Client: The target is an AcrR family DNA-binding transcriptional regulator from Eubacteriales, possibly just one domain of it.

Target sequence: MAEKKEDRRVRKTKRQLRQALTELLKEKPIQEIKVREIADLIDINRGTFYQHYRDIYDMLYQIEDELFAQFNQILAETEEEADETNAMPLLTKIFTFLKDNSDLTVALMGPNGDPVFVEKVKALVKERCIHDWMHAYQDAKTPNFEYYYAFVVSGCLGLFQRWMENGSGEPPEAVAELAVEMILKGVNVLSA

Starting minibinder: MLIDDEDDLREFFELFKEEDGDGDAAALFRAFAEKHGLDYDDDEIIDEYERKWEAYRARVAAR

This is the structural model for those sequences.
Amino acid sequence: MAEKKEDRRVRKTKRQLRQALTELLKEKPIQEIKVREIADLIDINRGTFYQHYRDIYDMLYQIEDELFAQFNQILAETEEEADETNAMPLLTKIFTFLKDNSDLTVALMGPNGDPVFVEKVKALVKERCIHDWMHAYQDAKTPNFEYYYAFVVSGCLGLFQRWMENGSGEPPEAVAELAVEMILKGVNVLSA
Amino acid sequence: MLIDDEDDLREFFELFKEEDGDGDAAALFRAFAEKHGLDYDDDEIIDEYERKWEAYRARVAAR
Repeated sequence: MAEKKEDRRVRKTKRQLRQALTELLKEKPIQEIKVREIADLIDINRGTFYQHYRDIYDMLYQIEDELFAQFNQILAETEEEADETNAMPLLTKIFTFLKDNSDLTVALMGPNGDPVFVEKVKALVKERCIHDWMHAYQDAKTPNFEYYYAFVVSGCLGLFQRWMENGSGEPPEAVAELAVEMILKGVNVLSA
Repeated sequence: MLIDDEDDLREFFELFKEEDGDGDAAALFRAFAEKHGLDYDDDEIIDEYERKWEAYRARVAAR
């Protein structure tokens, strides 16, 4: 009972801290962000921050690790589904996840973001998705596959960013459907 | 005021070595506050902690 209440309070505090960081990252690079700014933004004492994180860099890396673990789990669950060779469920889950965490995902892809982390996420998607492509094409190591994959990933990220810029009015399924259609019309290069 | 007391900075590094378990950020801050017998919310203590942490991080990065 007391542990359950404490756990909820900790989760709320961490959510507020994450929101403050992502708001500040819209304006300036992490090197210019001070703990006092984060604490003032959400009306907490700096001591509360240090009960969770060593510094701002530690905070960002822990948040990124949590996001990466959640994303990896979503991709792993999709691989375990027995009835799919269709990219629609995978892309719907990916776009849903990106939208549900858009404060962080938009900030990390923006000018004050973390391009090393973004490349790490792209590499994870490639590793997890290559299984489906290997079933379809027998040889995912063709030179065209690498170029095709790079094009698709960059295009999907661009689609996501545009979707967020337009106020994310469409449901994730609609955005995923558009992405699938673009992917399928281009997939024939893998057969060459 | 500044890190001009070599013994004080060494003391912090020794405390950090003992308290920096795998990712428990709060352990170091709690140990620092307890060692000084002061309120976790005292701005002067938090400023001192931040200064010493920055000195430590800079030393590790230079390695």

Consultant: Every structure and outcome here is computed, and none rests on a binding measurement.

Client: What happens when the binder takes aspartate 20 to glutamate, in helix 1, and glutamate 50 to lysine, in helix 3?

Consultant: The starting design has no reliable placement on the target, so neither old residue has known contacts. The pair is predicted to be deleterious. The variant is just as hard to place, leaving no contacts to explain the result, and the start remains the baseline.

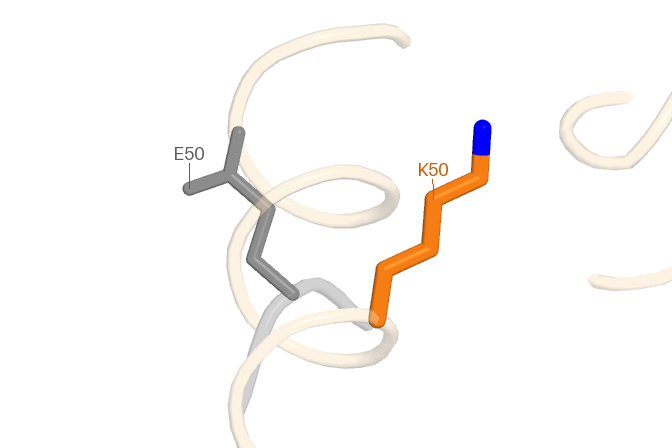
Glutamate 50 to lysine, with the old binder overlaid on the new pose; close-ups show old side chains in gray, new ones in orange and target residues in blue, though none is near enough here. In every panel, a dashed line is a polar contact in that particular model; only those that persist from model to model count as bonds in the text.

Client: What about tyrosine 40 to phenylalanine, in a loop, with isoleucine 46 to valine and tryptophan 53 to tyrosine, in helix 3?

Consultant: Again, the old residues have no assignable partners. This step is predicted to be beneficial and becomes the baseline. A credible complex emerges: Phe40 grazes target Asn45 and Gly47, Val46 rests against target Arg46, and Tyr53 lies against target Asp55 and hydrogen-bonds to it. Smaller side chains may fit better, and tyrosine's hydroxyl suits a carboxylate, but no single mutation can be credited.

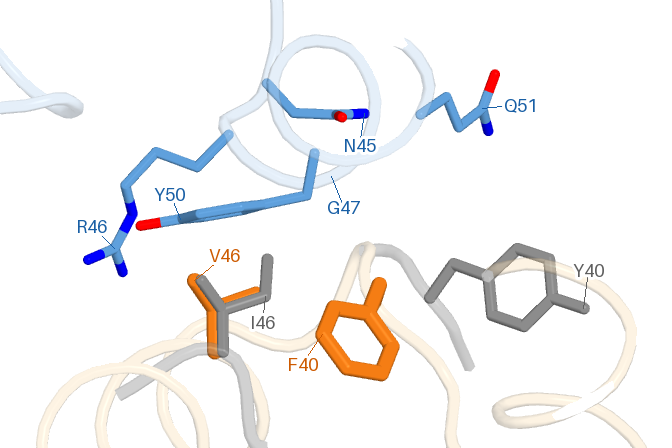
Isoleucine 46 to valine and tyrosine 40 to phenylalanine, with target Asn45, Arg46, Gly47, Tyr50 and Gln51.

Client: And phenylalanine 16 to leucine, in helix 1?

Consultant: Phe16 leans on target Tyr53 and Arg54, with a backbone hydrogen bond to the latter. The mutation is predicted to be beneficial, so it is kept. Leu16 gives up target Tyr53 but preserves the Arg54 contacts, and binder Asp41 now presses against target Asn45. A smaller hydrophobic residue may let the binder settle more comfortably.

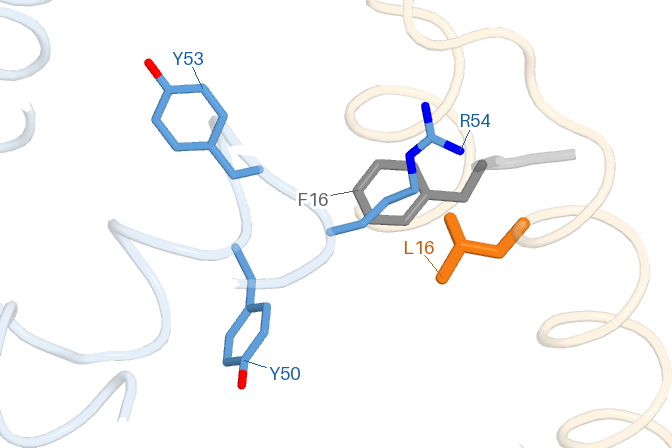
Phenylalanine 16 to leucine, with target Tyr50, Tyr53 and Arg54.

Client: How does histidine 36 to phenylalanine fare, in helix 2?

Consultant: His36 has no lasting contact with the target. Replacing it is predicted to be strongly deleterious, and the baseline stands. The binder can no longer be placed reliably. Interface contacts don't explain this; the cause could lie in the binder's own fold.

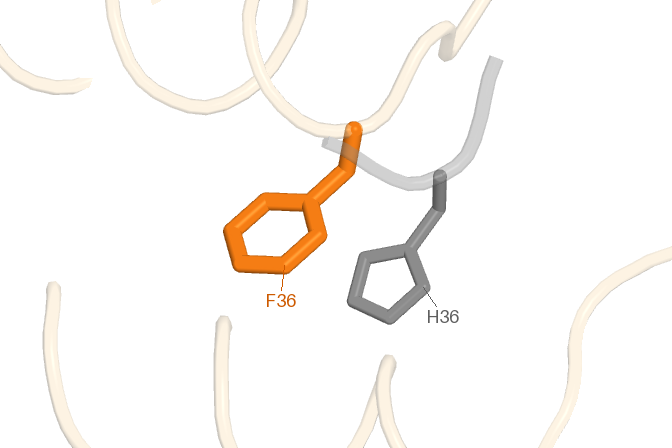
Histidine 36 to phenylalanine, with no target residue close enough to draw.

Client: Suppose we take valine 46 to phenylalanine.

Consultant: Binder Val46 sits against target Arg46. The change is predicted to be highly deleterious and is dropped. The binding mode becomes uncertain, plausibly because an aromatic ring is too bulky for a space that valine fills.

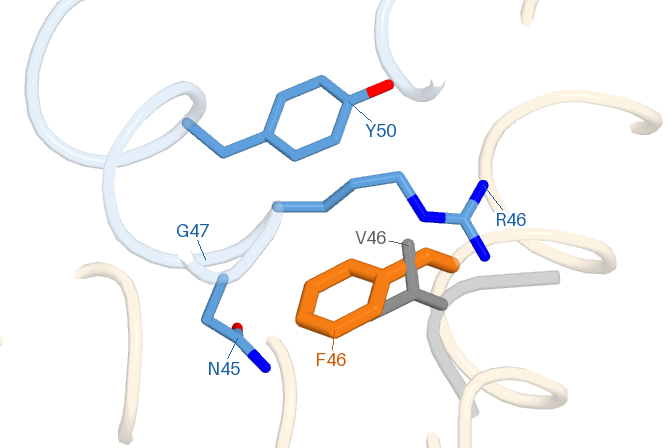
Valine 46 to phenylalanine, with target Asn45, Arg46, Gly47 and Tyr50.

Client: What of leucine 16 to lysine with alanine 25 to leucine, in helix 2?

Consultant: Leu16 has its packing and backbone hydrogen bond with target Arg54, which Ala25 only brushes. Together the mutations are predicted to be deleterious, and neither is kept. Leu25 reaches target His52, but Lys16 has no stable partner, and binder Asp41 stops packing against target Asn45. Lysine may be repelled by the arginine, or the larger Leu25 may shift the binder.

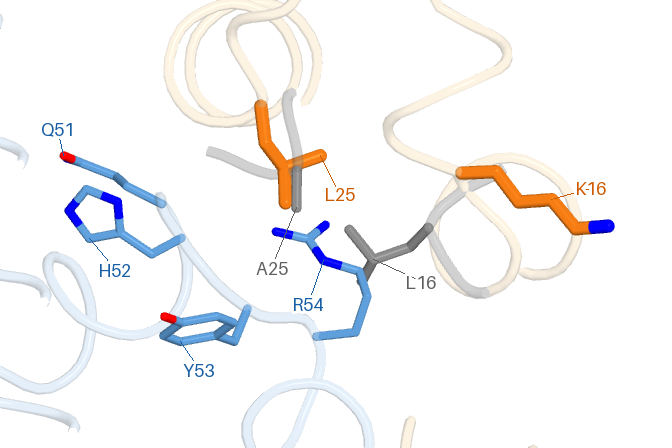
Alanine 25 to leucine and leucine 16 to lysine, with target Gln51, His52, Tyr53 and Arg54, the old binder overlaid on the new pose.

Client: And leucine 15 to arginine, in helix 1, with arginine 57 to methionine, in helix 3?

Consultant: Leu15 makes no persistent target contact, while Arg57 forms a salt bridge with target Asp55. The combination is predicted to be beneficial and gives a new baseline. Neither new residue engages the target steadily, so the contacts don't account for the gain. The salt bridge appears dispensable, at least in this pairing.

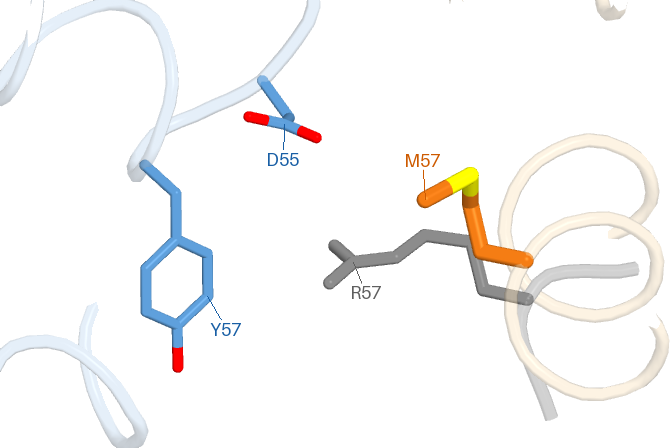
Arginine 57 to methionine, with target Asp55 and Tyr57.

Client: How about lysine 17 to tyrosine, phenylalanine 40 to leucine and aspartate 43 to tryptophan?

Consultant: Lys17, in helix 1, skims target Arg54, and Phe40 skims target Gly47. Asp43, in helix 3, forms salt bridges with target Arg36 and Arg46, plus a backbone hydrogen bond to the latter. This set is predicted to be severely deleterious and is discarded. No dependable arrangement remains. Trading a well-paired carboxylate for a large neutral ring is a likely cause, though the other mutations may contribute.

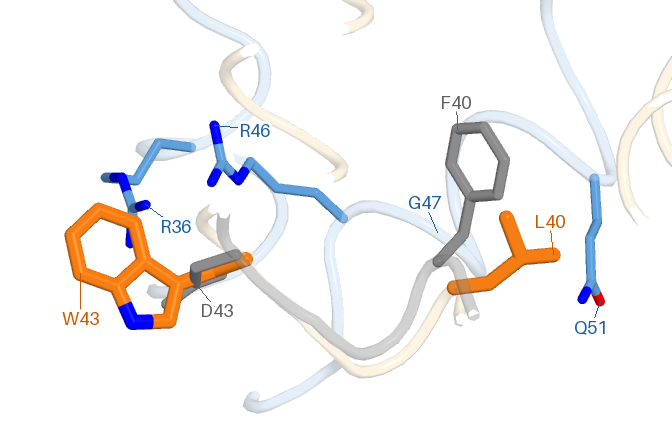
Aspartate 43 to tryptophan and phenylalanine 40 to leucine, overlaid on the earlier pose, with target Arg36, Arg46, Gly47 and Gln51.

Client: What comes of phenylalanine 29 to tryptophan, aspartate 41 to glutamine and glutamate 50 to glutamine?

Consultant: Phe29, in helix 2, nestles against target Tyr50 and Gln51, and loop residue Asp41 hydrogen-bonds to target Asn45. Glu50 lies against target Arg46 and Tyr50, with a salt bridge to the first and a hydrogen bond to the second. The step is predicted to be strongly deleterious, leaving the baseline unchanged. The complex is no longer well defined. Glutamine cannot form that salt bridge and tryptophan may crowd its site, but their effects can't be separated.

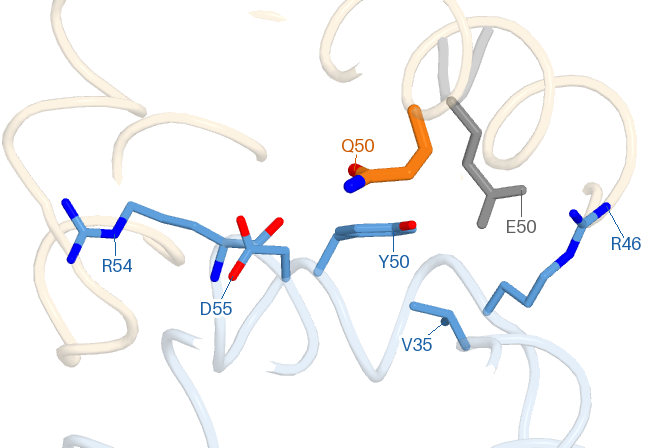
Glutamate 50 to glutamine, overlaid on the earlier pose, with target Val35, Arg46, Tyr50, Arg54 and Asp55.

Client: And tyrosine 49 to lysine, in helix 3?

Consultant: Binder Tyr49 rests against target Tyr50. On its own, this mutation is predicted to be highly deleterious, so tyrosine stays. The model loses any clear placement, perhaps because a flexible, charged chain cannot replace a broad ring against another ring.

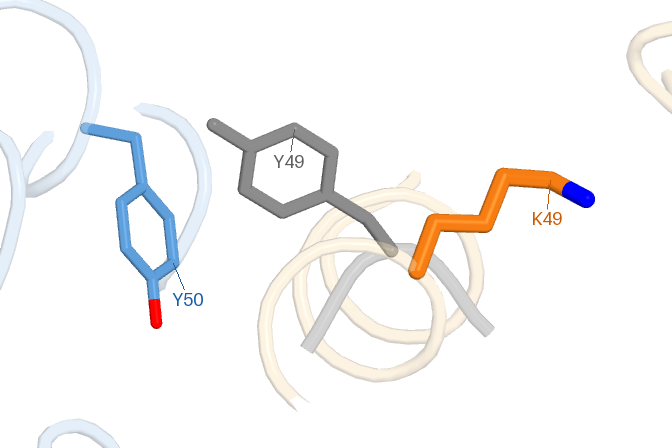
Tyrosine 49 to lysine, overlaid on the earlier pose, with target Tyr50.

Client: What about leucine 16 to alanine, phenylalanine 29 to serine and aspartate 41 to alanine?

Consultant: The old residues engage target Arg54, Tyr50 with Gln51, and Asn45, respectively. Shortening all three is predicted to be severely deleterious and is not carried forward. No convincing complex forms, probably because packing surface and a hydrogen-bonding group disappear at once.

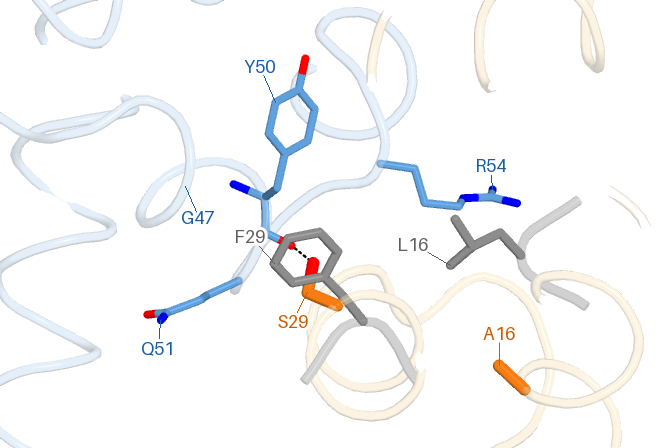
Phenylalanine 29 to serine and leucine 16 to alanine, with target Gly47, Tyr50, Gln51 and Arg54.

Client: Suppose phenylalanine 40 to tyrosine accompanies aspartate 43 to tryptophan.

Consultant: Phe40 lightly touches target Gly47, and Asp43 pairs with target Arg36 and Arg46. These mutations are predicted to be strongly deleterious, and the baseline holds. The placement is again unresolved. Both Trp43 variants fare this way, which points toward the lost aspartate, although both also alter binder position 40.

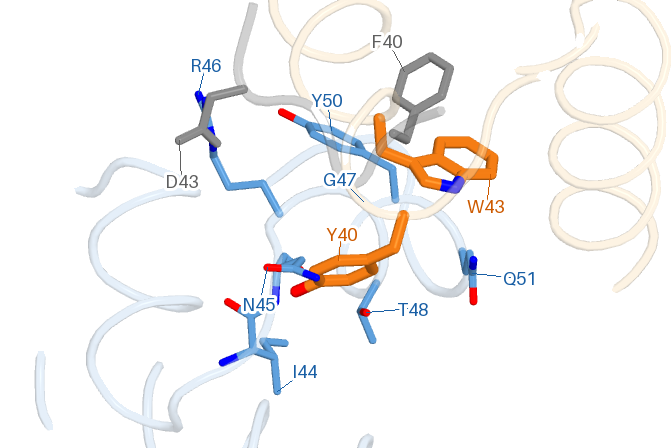
Aspartate 43 to tryptophan and phenylalanine 40 to tyrosine, overlaid on the earlier pose, with target residues including Asn45, Arg46, Gly47 and Tyr50.

Client: How does tyrosine 49 to isoleucine do?

Consultant: The contact in question is again Tyr49's with target Tyr50. Isoleucine is predicted to be highly deleterious and is set aside. It too leaves the binder without a settled position. Since neither a charged nor a branched hydrophobic residue substitutes, the ring's size and flat shape probably matter.

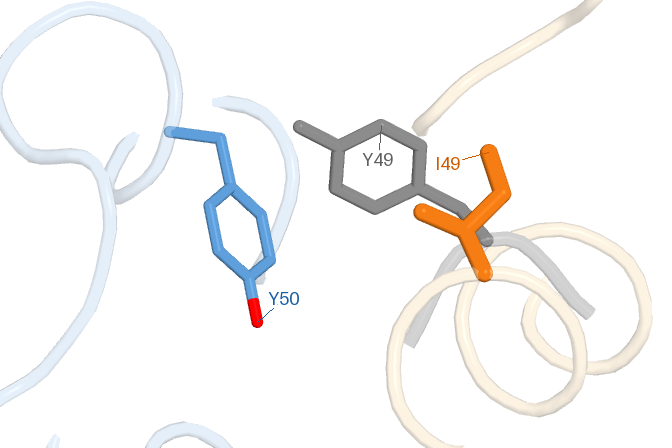
Tyrosine 49 to isoleucine, with target Tyr50.

Client: And alanine 26 to threonine, aspartate 47 to serine and tyrosine 49 to leucine?

Consultant: Ala26, in helix 2, just reaches target Gln51. Asp47, in helix 3, makes salt bridges with target Arg36 and Arg46, and Tyr49 meets target Tyr50. The trio is predicted to be severely deleterious, so none is kept. The binding mode is unclear. Losing the ring at position 49 might suffice, given the single mutations there, and serine also removes a complementary charge.

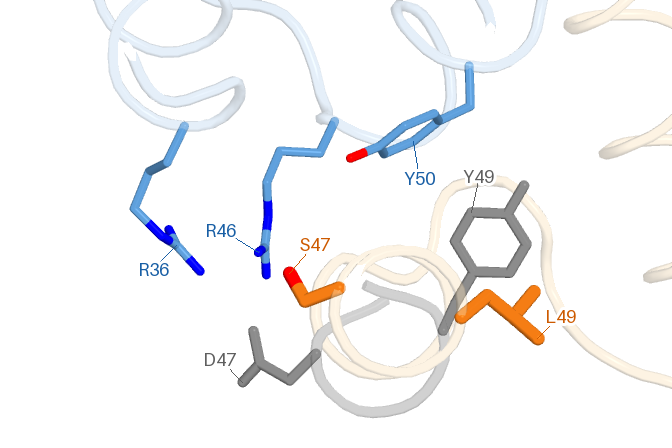
Aspartate 47 to serine and tyrosine 49 to leucine, overlaid on the earlier pose, with target Arg36, Arg46 and Tyr50.

Client: What of lysine 17 to asparagine, aspartate 47 to tryptophan and glutamate 50 to tyrosine?

Consultant: Lys17 brushes target Arg54, Asp47 pairs with target Arg36 and Arg46, and Glu50 engages target Arg46 and Tyr50. This step is predicted to be strongly deleterious, and the baseline is retained. No trustworthy placement survives. Aromatic rings can stack on arginine, but here they seem poor replacements for carboxylates.

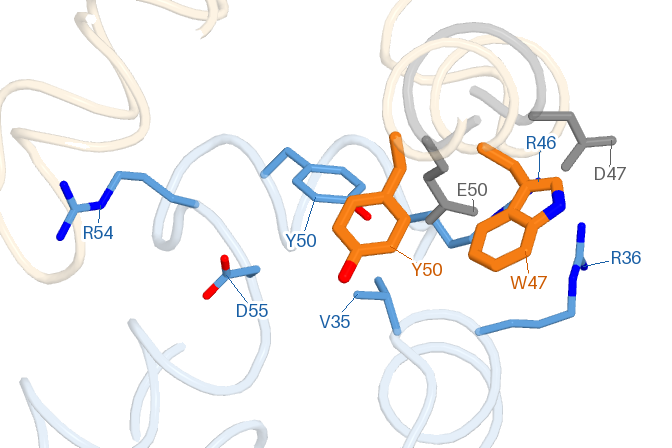
Glutamate 50 to tyrosine and aspartate 47 to tryptophan, overlaid on the earlier pose, with target residues including Arg36, Arg46 and Tyr50.

Client: How about phenylalanine 29 to asparagine with aspartate 41 to glutamine?

Consultant: Phe29 covers target Tyr50 and Gln51, while Asp41 hydrogen-bonds to target Asn45. The pair is predicted to be highly deleterious and is dropped. A complex still forms: Asn29 hydrogen-bonds to the backbone of target Tyr50, Gln41 touches target Asn45 without the hydrogen bond, and binder Phe40 gains contact with target Tyr50. These contacts apparently don't make up for those lost.

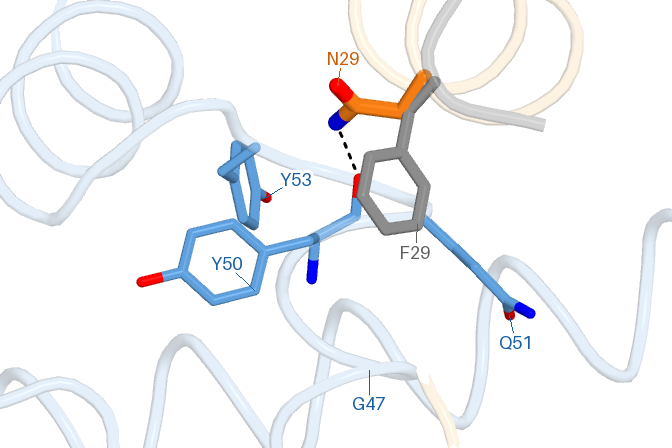
Phenylalanine 29 to asparagine, with target Gly47, Tyr50, Gln51 and Tyr53.

Client: And alanine 26 to glycine?

Consultant: Ala26 makes only glancing contact with target Gln51. Removing its methyl group is predicted to be beneficial, and the baseline takes it up. Gly26 grazes target Tyr50, Gln51 and His52. Binder Arg30 now rests on target Gln51 and binder Tyr53 on target Arg54, although binder Glu19 loses a backbone hydrogen bond to that arginine. Glycine usually costs helix stability, but here it may allow a closer approach.

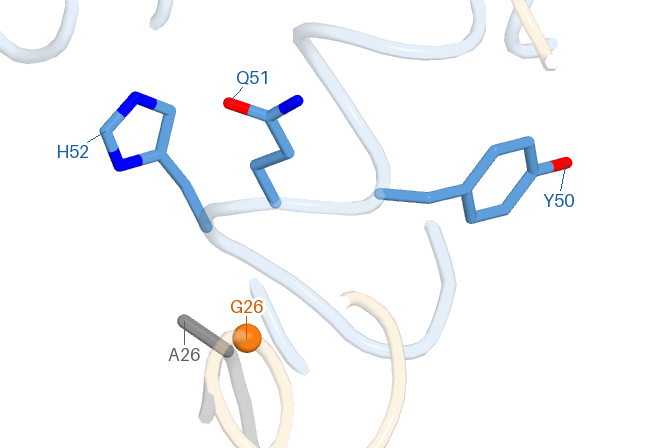
Alanine 26 to glycine, with target Tyr50, Gln51 and His52.

Client: Which design is best overall?

Consultant: That one, carrying Arg15, Leu16, Gly26, Phe40, Val46, Tyr53 and Met57. It is predicted to be far better than the start, with a confidently modelled interface.

Final sequence: MLIDDEDDLREFFERLKEEDGDGDAGALFRAFAEKHGLDFDDDEIVDEYERKYEAYMARVAAR

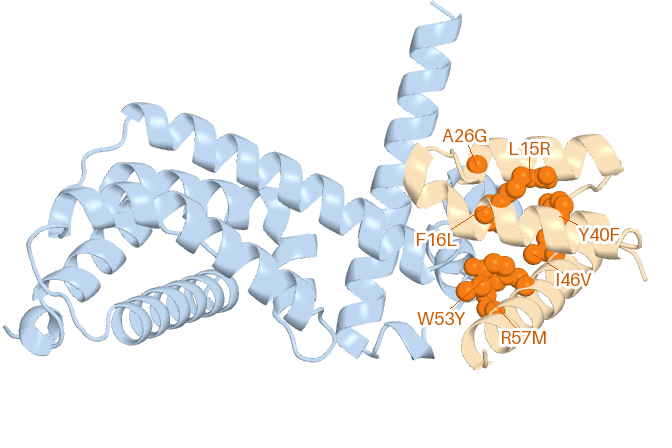
The final complex, with the target pale blue, the binder pale orange and side chains that differ from the start as orange spheres.

Client: So what does this target want from a binder?

Consultant: The predictions favor acidic side chains facing its arginines: binder Asp47 pairs with target Arg36 and Arg46, and binder Asp43 and Glu50 also pair with that Arg46. Around target Tyr50 they favor aromatic rings, binder Phe29 and Tyr49, with binder Glu50 adding a hydrogen bond. Binder Asp41 and Tyr53 supply hydrogen bonds to target Asn45 and Asp55, and binder Arg30 lies along target Gln51.

Elsewhere they favor modest size: binder Leu16 and Ala25 at target Arg54, binder Val46 at target Arg46, and binder Gly26 near target Gln51. They disfavor bulk at binder position 46, lysine or isoleucine at 49, and phenylalanine at 36, even though that site shows no steady target contact. Replacing the interface acids or Phe29 also looks best avoided, though that evidence comes only from combined mutations.